# A minibinder against a bacterial YhcH/YjgK/YiaL family protein

The target was a bacterial protein of the YhcH/YjgK/YiaL family, possibly a single domain of it. Its site spanned several strands and adjoining loops, mixing charged and hydrophobic side chains. Every structure and effect on binding described here came from a prediction model, and none was measured.

Target sequence: MIIDNLKNAKLYYNLNDRMARAFKFLDERDLAKLEVGKHEIEVDNIYASVEEYQTKPKEEGRWEGHRKYLDIQYMIKGQELMGCTDLAGMKVIEEYSQEKDILFLEGEGNFFTIKAGNFAIFMPQDIHMPCRAVDQAESVKKVVVKVKL

Starting binder, a helical design of 76 residues: GRAEEIKREMLAFLEEKLKGYPPELAERLLEFARAKTAEEIAESFPDEAFEKFGASHDLKKDLYVEFRRLRRRLRQ

Folding the sequences together gives this model.
């Protein structure tokens, strides 16, 4: 898991050429005006999902993992807790779906506050639980950029 | 039968998760789910709730996990 401010995105360009392209997408737009929904950045390899929702208590969250795509989750407005842990000690509750690129797990992990202007990067080994309320439910706008490995 | 019983559990779970949603939206989602078999609800409804009715990703994930758990009971 990497947590940083969007202004420092250039530090991560060398991780993957597609990540550099993903961060340029975020940096070149007025994200407050970006429409909710899916945005293709590079067909089959990079897309962004823009979401608006209310955060919910940690106890209502589910641990998830991916194998084909990494996540860049950027907070446009508001804040949320994002949990992260590794696969060790986790119990799989929904087996990996190749079609959906997702599995679900139970276990324990650490939670971090992600505020507007900041992003989290989740690599495939980073089991994560996003969308959790810091204190109380609040409205957020978030973009998740999926980058195929 | 067994399929009807499991579908009732799916609908009860959905109804519980829709507390806090606008009543009109909740009713449309429940009506849409009622028109499906238990197998169809587990396979397609979580995506449809998100894509067609504006359900959150969080709700989609809750429905995905729980409905597949209930579907496994149907197949036992």
């Amino acid at each position: 898991m990497i947590i940083d401010n969007l202004k420092n995105a250039k530090l991560y360009y060398n991780l993957n050429d597609r990540m550099a392209r993903a961060f340029k997408f975020l940096d070149e737009r007025d994200l407050a005006k970006l429409e909710v929904g899916k945005h293709e950045i590079e067909v089959d390899n990079i897309y962004a999902s823009v979401e608006e929702y209310q955060t919910k208590p940690k106890e209502e969250g589910r641990w998830e993992g991916h194998r084909k795509y990494l996540d860049i989750q950027y907070m446009i407005k508001g804040q949320e807790l994002m949990g992260c842990t590794d696969l060790a000690g986790m119990k799989v509750i929904e087996e990996y779906s190749q079609e959906k690129d997702i599995l679900f797990l139970e276990g324990e992990g650490n939670f971090f506050t992600i505020k507007a202007g900041n992003f989290a990067i989740f690599m495939p080994q980073d089991i994560h639980m996003p969308c959790r309320a810091v204190d109380q439910a609040e409205s957020v706008k978030k973009v998740v950029v999926k980058v195929k490995l | 039968g067994r399929a009807e019983e499991i579908k009732r559990e799916m609908l009860a779970f959905l109804e519980e998760k829709l507390k806090g949603y606008p009543p009109e939206l909740a009713e449309r989602l429940l009506e849409f789910a009622r028109a499906k078999t238990a197998e169809e609800i587990a396979e397609s409804f979580p995506d449809e709730a998100f894509e067609k009715f504006g359900a959150s990703h969080d709700l989609k994930k809750d429905l995905y996990v729980e409905f597949r758990r209930l579907r496994r009971r149907l197949r036992q």

Each round made substitutions in the parent, the best design up to that point, and was judged against it. Substitutions always refer to the binder.

## Helix 4 and the target surface from F104 to R132

Round 1 tried D58W/D62S/R68Q. Binder D58 and D62 had formed salt bridges with target R132 and R62, respectively, and binder R68 had rested against target E94. Predicted binding was much weaker. The model could not place the variant reliably. Removing both acids from a pair of arginines was a plausible cause, though no substitution was isolated.

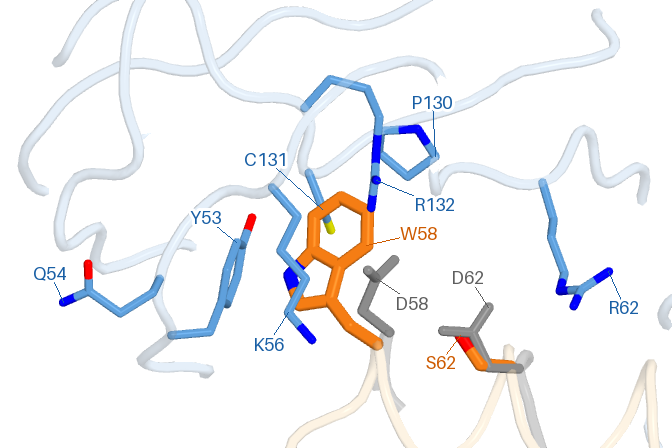
D58W/D62S laid onto the earlier pose near target R62, C131 and R132, with old side chains in gray, new ones in orange and target residues in blue. In every panel, a dashed line is a polar contact in that particular model; the text counts only contacts that most of the models share.

Round 2 made V65Q alone, replacing a valine that lay against target R62, E94 and F104. The variant was far less likely to bind, by the model. It had no dependable pose, suggesting that a polar amide was a poor partner for the phenylalanine ring and the aliphatic stems around it.

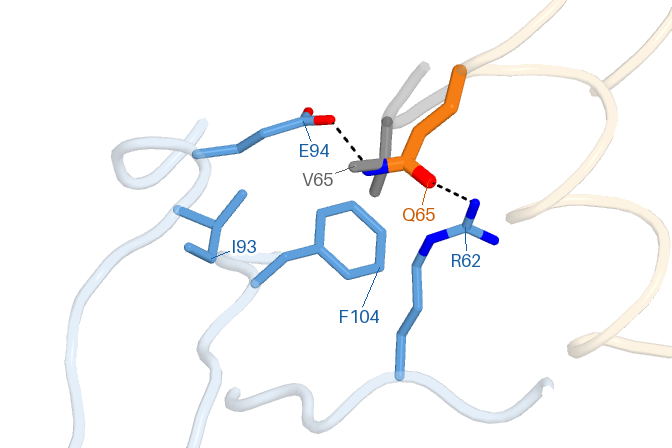
V65Q beside target R62, I93, E94 and F104.

Round 3 combined Y21D/K60W/V65F. Binder Y21 and K60 had made no lasting target contact, while V65 occupied the patch by target F104. This design outperformed the parent in silico and replaced it. Binder W60 lay against target K100 and I102, and F65 kept the valine's partners while reaching target I93. Binder D21 made no steady contact. Elsewhere, binder S56 met target Y53, H57 hydrogen-bonded to target E64, and D58 touched target C131. Greater hydrophobic coverage probably helped, but the credit belonged to the set.

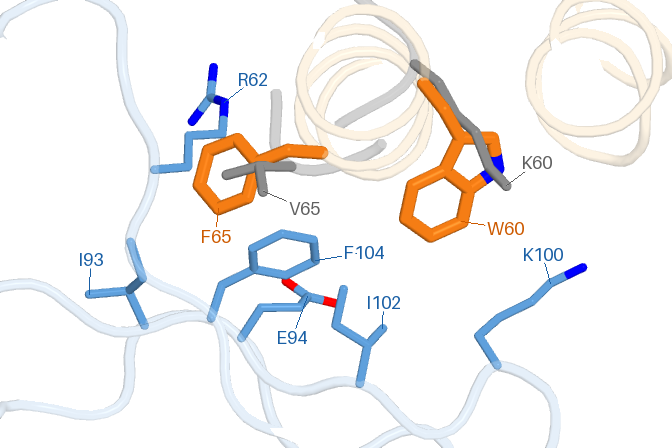
V65F and K60W with target R62, I93, E94, K100, I102 and F104.

Round 4 introduced D58P, where the aspartate had touched target C131 and paired with target R132. Predicted binding was far weaker. Proline contacted target Y53 and C131 in a shifted pose, without the salt bridge or the hydrogen bond from binder H57 to target E64. The missing charge was a likely reason, perhaps compounded by proline's backbone constraints.

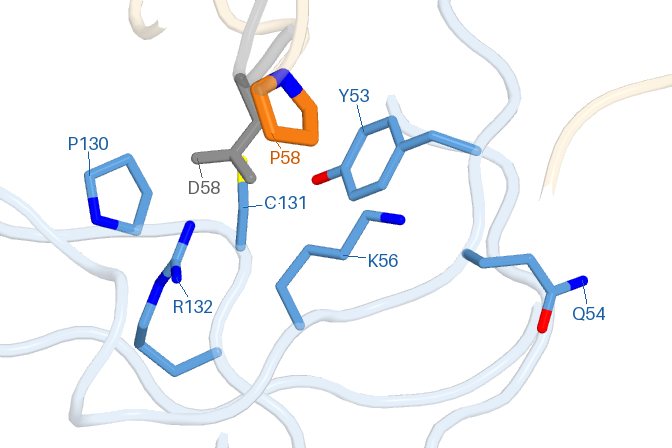
D58P near target Y53, C131 and R132.

Round 5 tested D58Y/K61R/D62N. The two aspartates had paired with target R132 and R62, while binder K61 had bridged to target E64, touched F104 and hydrogen-bonded to the R62 backbone. The variant underperformed in silico. The pose moved, with binder Y58 against target E51, Y53 and C131. Binder R61 kept only E64 of the lysine's partners, and N62 had none. The new packing apparently did not repay the lost interactions.

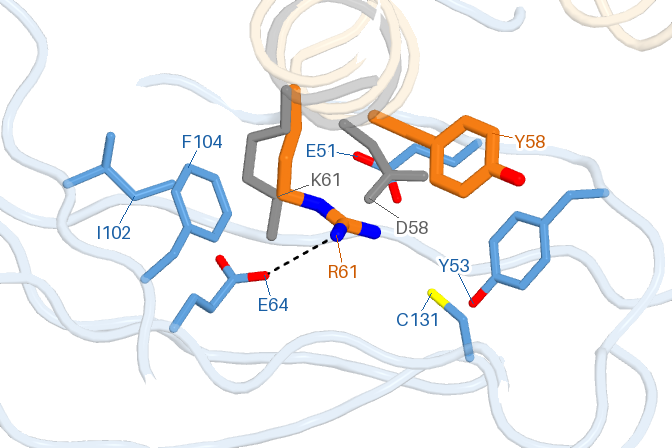
K61R and D58Y near target E51, Y53, E64, F104 and C131, with the old binder laid onto the new pose.

## Helix 3, the following loop and neighbouring helix 4 contacts

Round 6 made F50V in helix 3, where the phenylalanine had leaned on target E51. Predicted binding was stronger, and this became the parent. Valine only grazed target G37, S49 and E51, but backbone-to-backbone hydrogen bonds appeared from binder E51 to target K38 and from binder G54 to target E52. Helix 4 gave up some packing, including that of F65 on target I93. The smaller side chain probably let the two backbones approach each other.

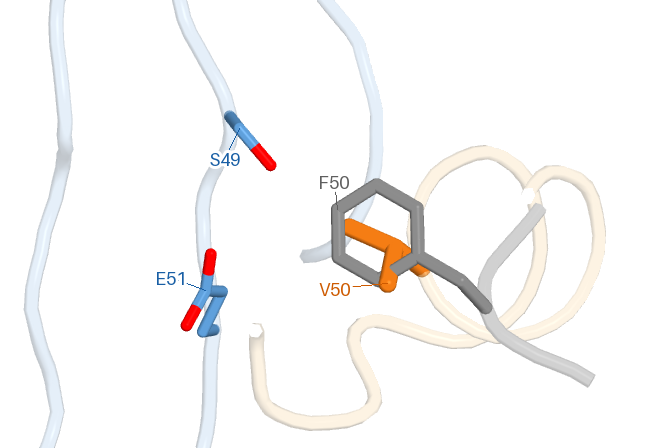
F50V beside target S49 and E51.

Round 7 tried V50D/G54S/A55E. Binder V50 and A55 had lightly touched target E51, and G54 had bonded to the target E52 backbone. The model rated this variant much less likely to bind. The pose shifted, none of the new residues held a contact, and the bond to target K38 disappeared. Acids near target E51 may have been repelled, or the loop may have needed glycine's flexibility.

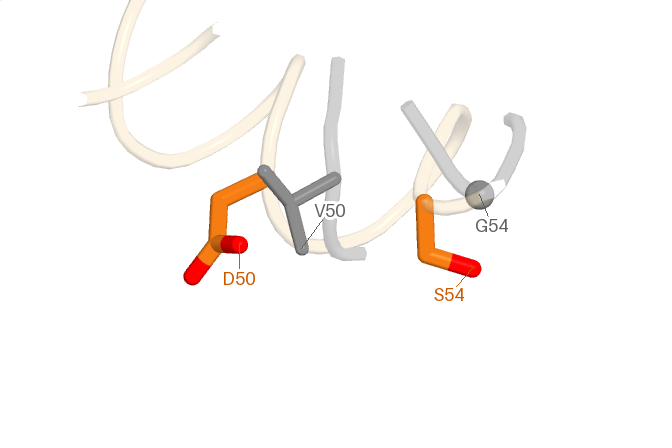
G54S and V50D with the old binder laid onto the new pose, and no target residue near enough to draw.

Round 8 brought D58I/D62Q/F65D, altering the binder's salt bridges to target R132 and R62 and its ring against target F104. It underperformed badly in silico. No trustworthy pose emerged. Losing the acids and putting a charge on the hydrophobic patch could each have contributed.

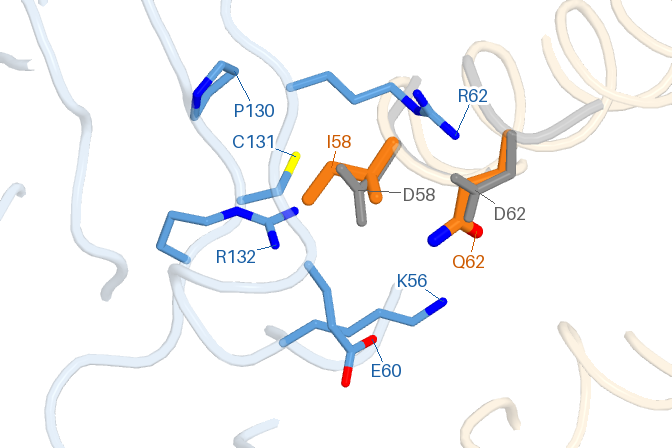
D58I and D62Q laid onto the earlier pose near target R62, C131 and R132.

Round 9 tested E51R/H57L/R68E. Binder E51 had packed and backbone-bonded with target K38, H57 had hydrogen-bonded to target E51 and E64, and R68 now formed a salt bridge with target E94. Predicted binding was much weaker. In a displaced pose, binder R51 lost K38, L57 kept the backbone bond to target E51 but lost E64, and binder E68 sat near the like-charged E94. Both charge reversals plausibly worked against their former partners.

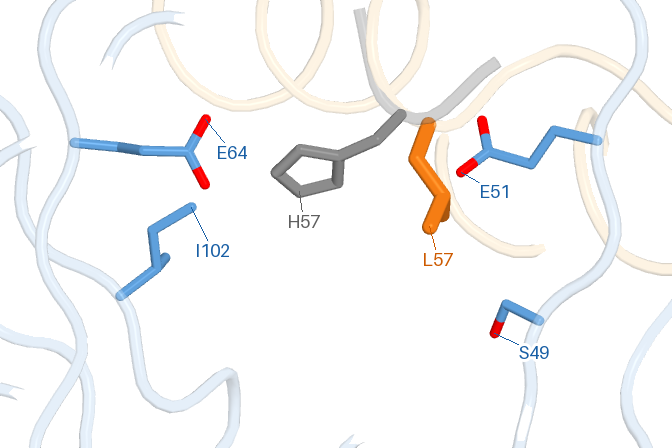
H57L among target S49, E51, E64 and I102.

Round 10 combined D58Q/W60Y/F65W. Binder D58 had paired with target R132, W60 had covered target K100 and I102, and F65 had lain against target R62, E94 and F104. By the model, binding became far less likely. The pose was too uncertain to read, so the lost charge could not be separated from the altered ring sizes.

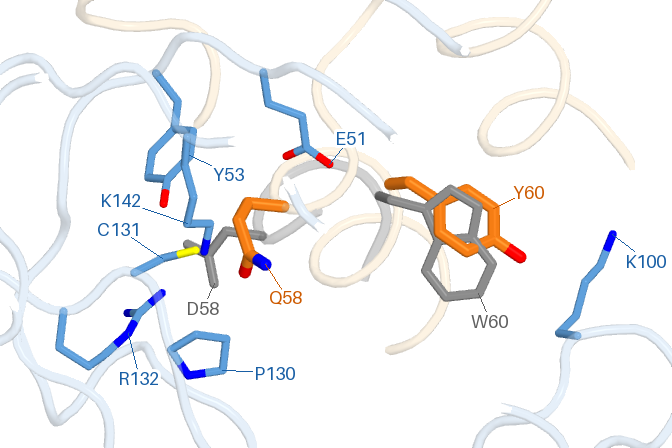
D58Q and W60Y with target Y53, K100, C131 and R132.

Round 11 made D21E/E51I/R68A. Binder D21 had brushed target Y53 and Q54, binder E51 had engaged target K38, and R68 had paired with target E94. Predicted binding was weaker. Binder E21 hydrogen-bonded to the target Q54 backbone, and I51 preserved both the packing and the backbone bond with K38, so those contacts did not require glutamate. The deficit may have come from losing the E94 salt bridge or binder K17's backbone hydrogen bond to target K56.

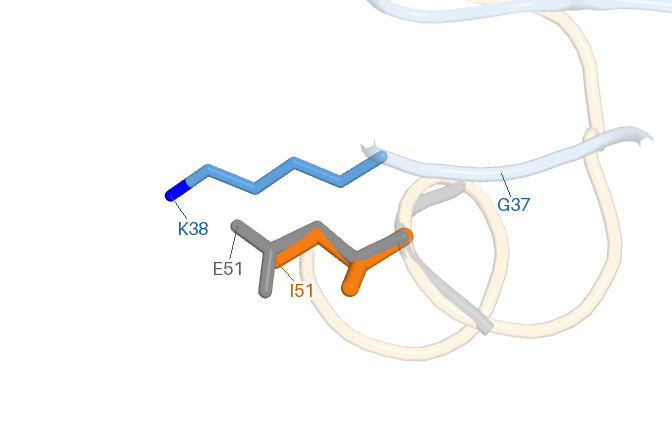
E51I beside target G37 and K38.

Round 12 examined D58Y alone, at the aspartate that met target C131 and R132. It underperformed the parent by a wide margin in silico. Tyrosine lay among target Y53, P130, C131 and K142, hydrogen-bonding to the last, but the pose shifted and the backbone bonds to target K38 and E52 vanished. As with proline, new packing seemed unable to replace the acid's pairing with R132.

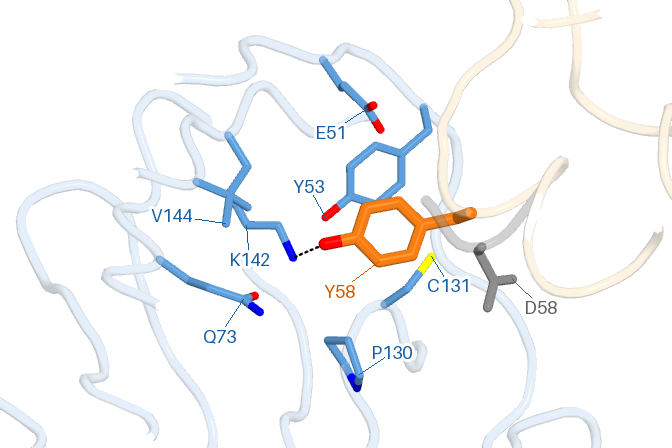
D58Y among target Y53, P130, C131 and K142.

Round 13 tried V50R/E51R/S56R. Binder V50 had skimmed target G37, S49 and E51, binder E51 had met target K38, and S56 had touched target Y53. Predicted binding was far weaker. The model settled on no reliable arrangement. Long cationic side chains may have crowded this close approach and repelled target K38.

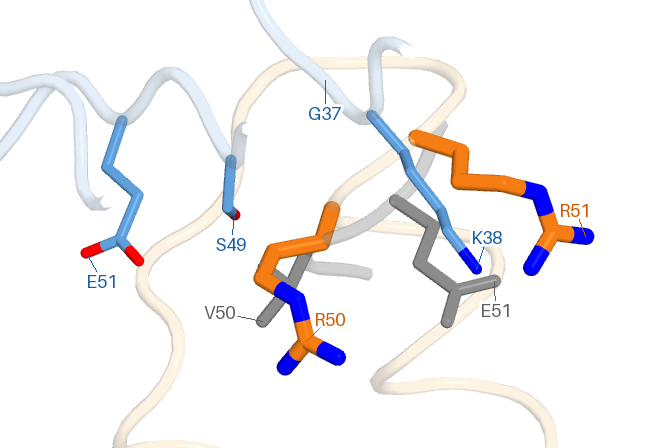
E51R and V50R laid onto the earlier pose near target G37, K38, S49 and E51.

## The loop by target Y53 and the edges of the interface

Round 14 tested K17R/A55L/W60F. Binder K17 had made a backbone hydrogen bond to target K56, A55 had grazed target E51, and W60 had spanned target K100 and I102. The design was much less likely to bind, by the model. With the pose shifted, binder R17 lay against the like-charged K56, L55 had no partner, and F60 no longer reached I102. The bonds to target K38 and E52 also went, possibly because leucine crowded the loop.

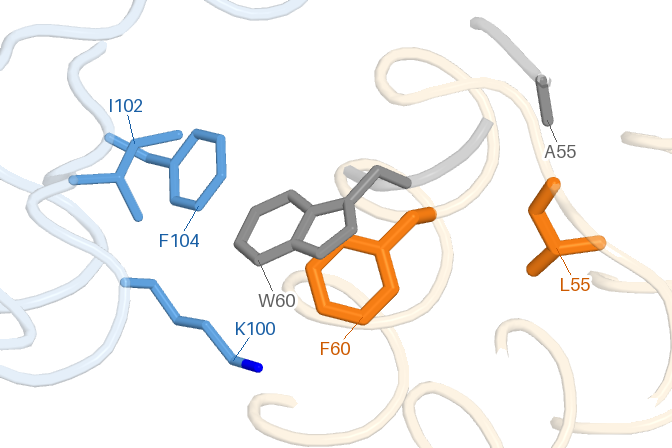
W60F and A55L, with target K100, I102 and F104.

Round 15 made S56I, changing the loop serine that rested on target Y53. Predicted binding was much weaker. Isoleucine found no steady contact, and the backbone bonds to target K38 and E52 were lost. A larger, branched side chain probably disturbed how the loop sat against the strands.

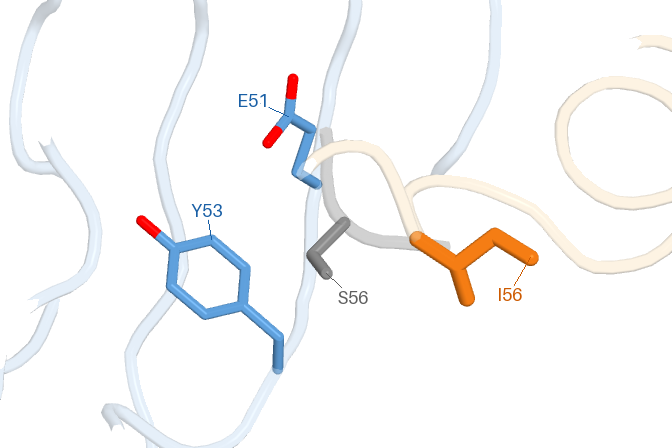
S56I near target E51 and Y53.

Round 16 introduced E43N, where the binder's glutamate had sat near the like-charged target E99. Predicted binding was essentially unchanged, and the parent was kept. Asparagine made no lasting contact, suggesting that any repulsion here had cost little.

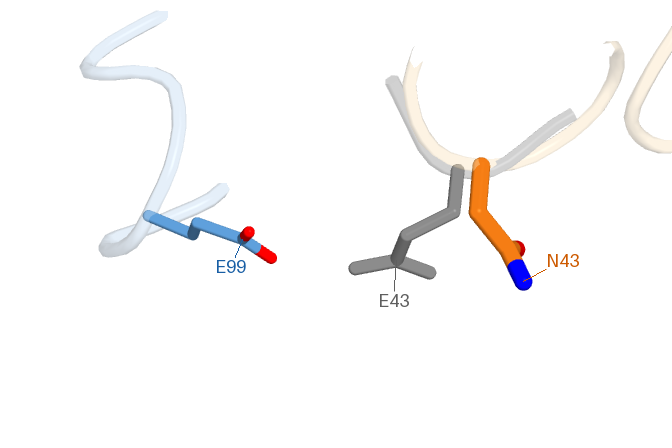
E43N near target E99.

Round 17 combined S56V/F65Y/R68V. Binder S56 had touched target Y53, F65 had covered the patch by target F104, and R68 had bridged to target E94. The variant underperformed in silico. Binder V56 met target E51 and Y53, Y65 kept the phenylalanine's partners and added target I93, and V68 touched E94 without a charge pair. Losing that salt bridge and the backbone bonds to target K38 and E52 probably outweighed the extra packing.

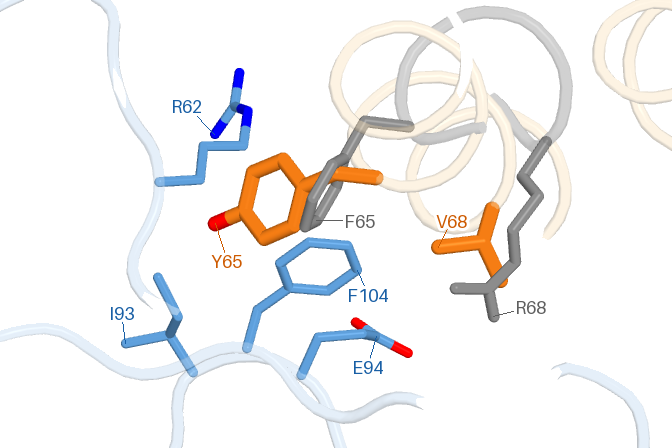
F65Y and R68V with target R62, I93, E94 and F104.

Round 18 tried F53Y/D58S/R68E. Binder F53 had just reached target V36, while D58 and R68 had paired with target R132 and E94. The model judged binding far less likely. Binder S58 still touched target C131, but binder Y53 and E68 had no steady partners, and the bonds to target K38 and E52 disappeared. Loss of both salt bridges was a likely contributor.

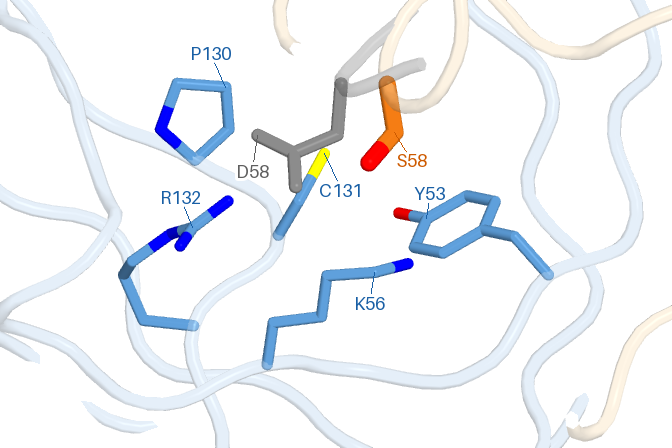
D58S near target Y53, P130, C131 and R132.

Round 19 made S56R alone, at the serine against target Y53. Predicted binding was weaker. Arginine still touched Y53 but lay near the positive target K56, the pose shifted, and the bond to target K38 was lost. Every replacement for this serine had been larger, so size was a plausible shared problem. The contacts did not explain why isoleucine had cost more.

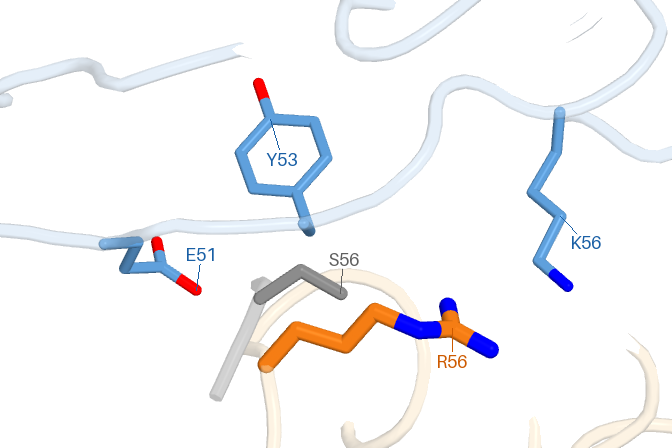
S56R near target E51, Y53 and K56.

## The whole interface

The best design was the parent from round 6, carrying Y21D/F50V/K60W/V65F. Its predicted binding was much stronger than that of the starting binder, and its interface was modelled with confidence.

Final sequence: GRAEEIKREMLAFLEEKLKGDPPELAERLLEFARAKTAEEIAESFPDEAVEKFGASHDLWKDLYFEFRRLRRRLRQ

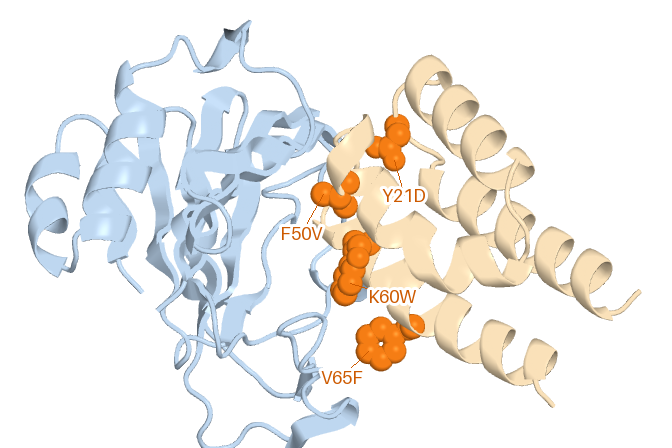
The final complex, with the target in pale blue, the binder in pale orange and side chains that differ from the start as orange spheres.

The predictions favored a helix 4 that combined hydrophobic coverage with matched charges. Binder F65 lay against target F104, and W60 against target K100 and I102. These two arrived together, so their separate worth remained unknown, but glutamine alone at 65 was very costly. Aspartate at 58, facing target R132, had the firmest support among the charges, since every variant replacing it fared worse, including those with proline or tyrosine alone. Binder D62 and K61, paired with target R62 and E64, R68, paired with target E94, and H57, hydrogen-bonded to target E64, also looked worth keeping, although they were changed only in combinations.

Around helix 3 and its loop, the predictions favored compact residues: valine at 50, serine at 56 and, less certainly, glycine at 54. These accompanied the backbone hydrogen bonds to target K38 and E52, which many weaker variants lost. The modelled results argued against bulk at 50 or 56, glutamine or aspartate at 65, charge reversals at 51 or 68, and trading the acid at 58 for more packing.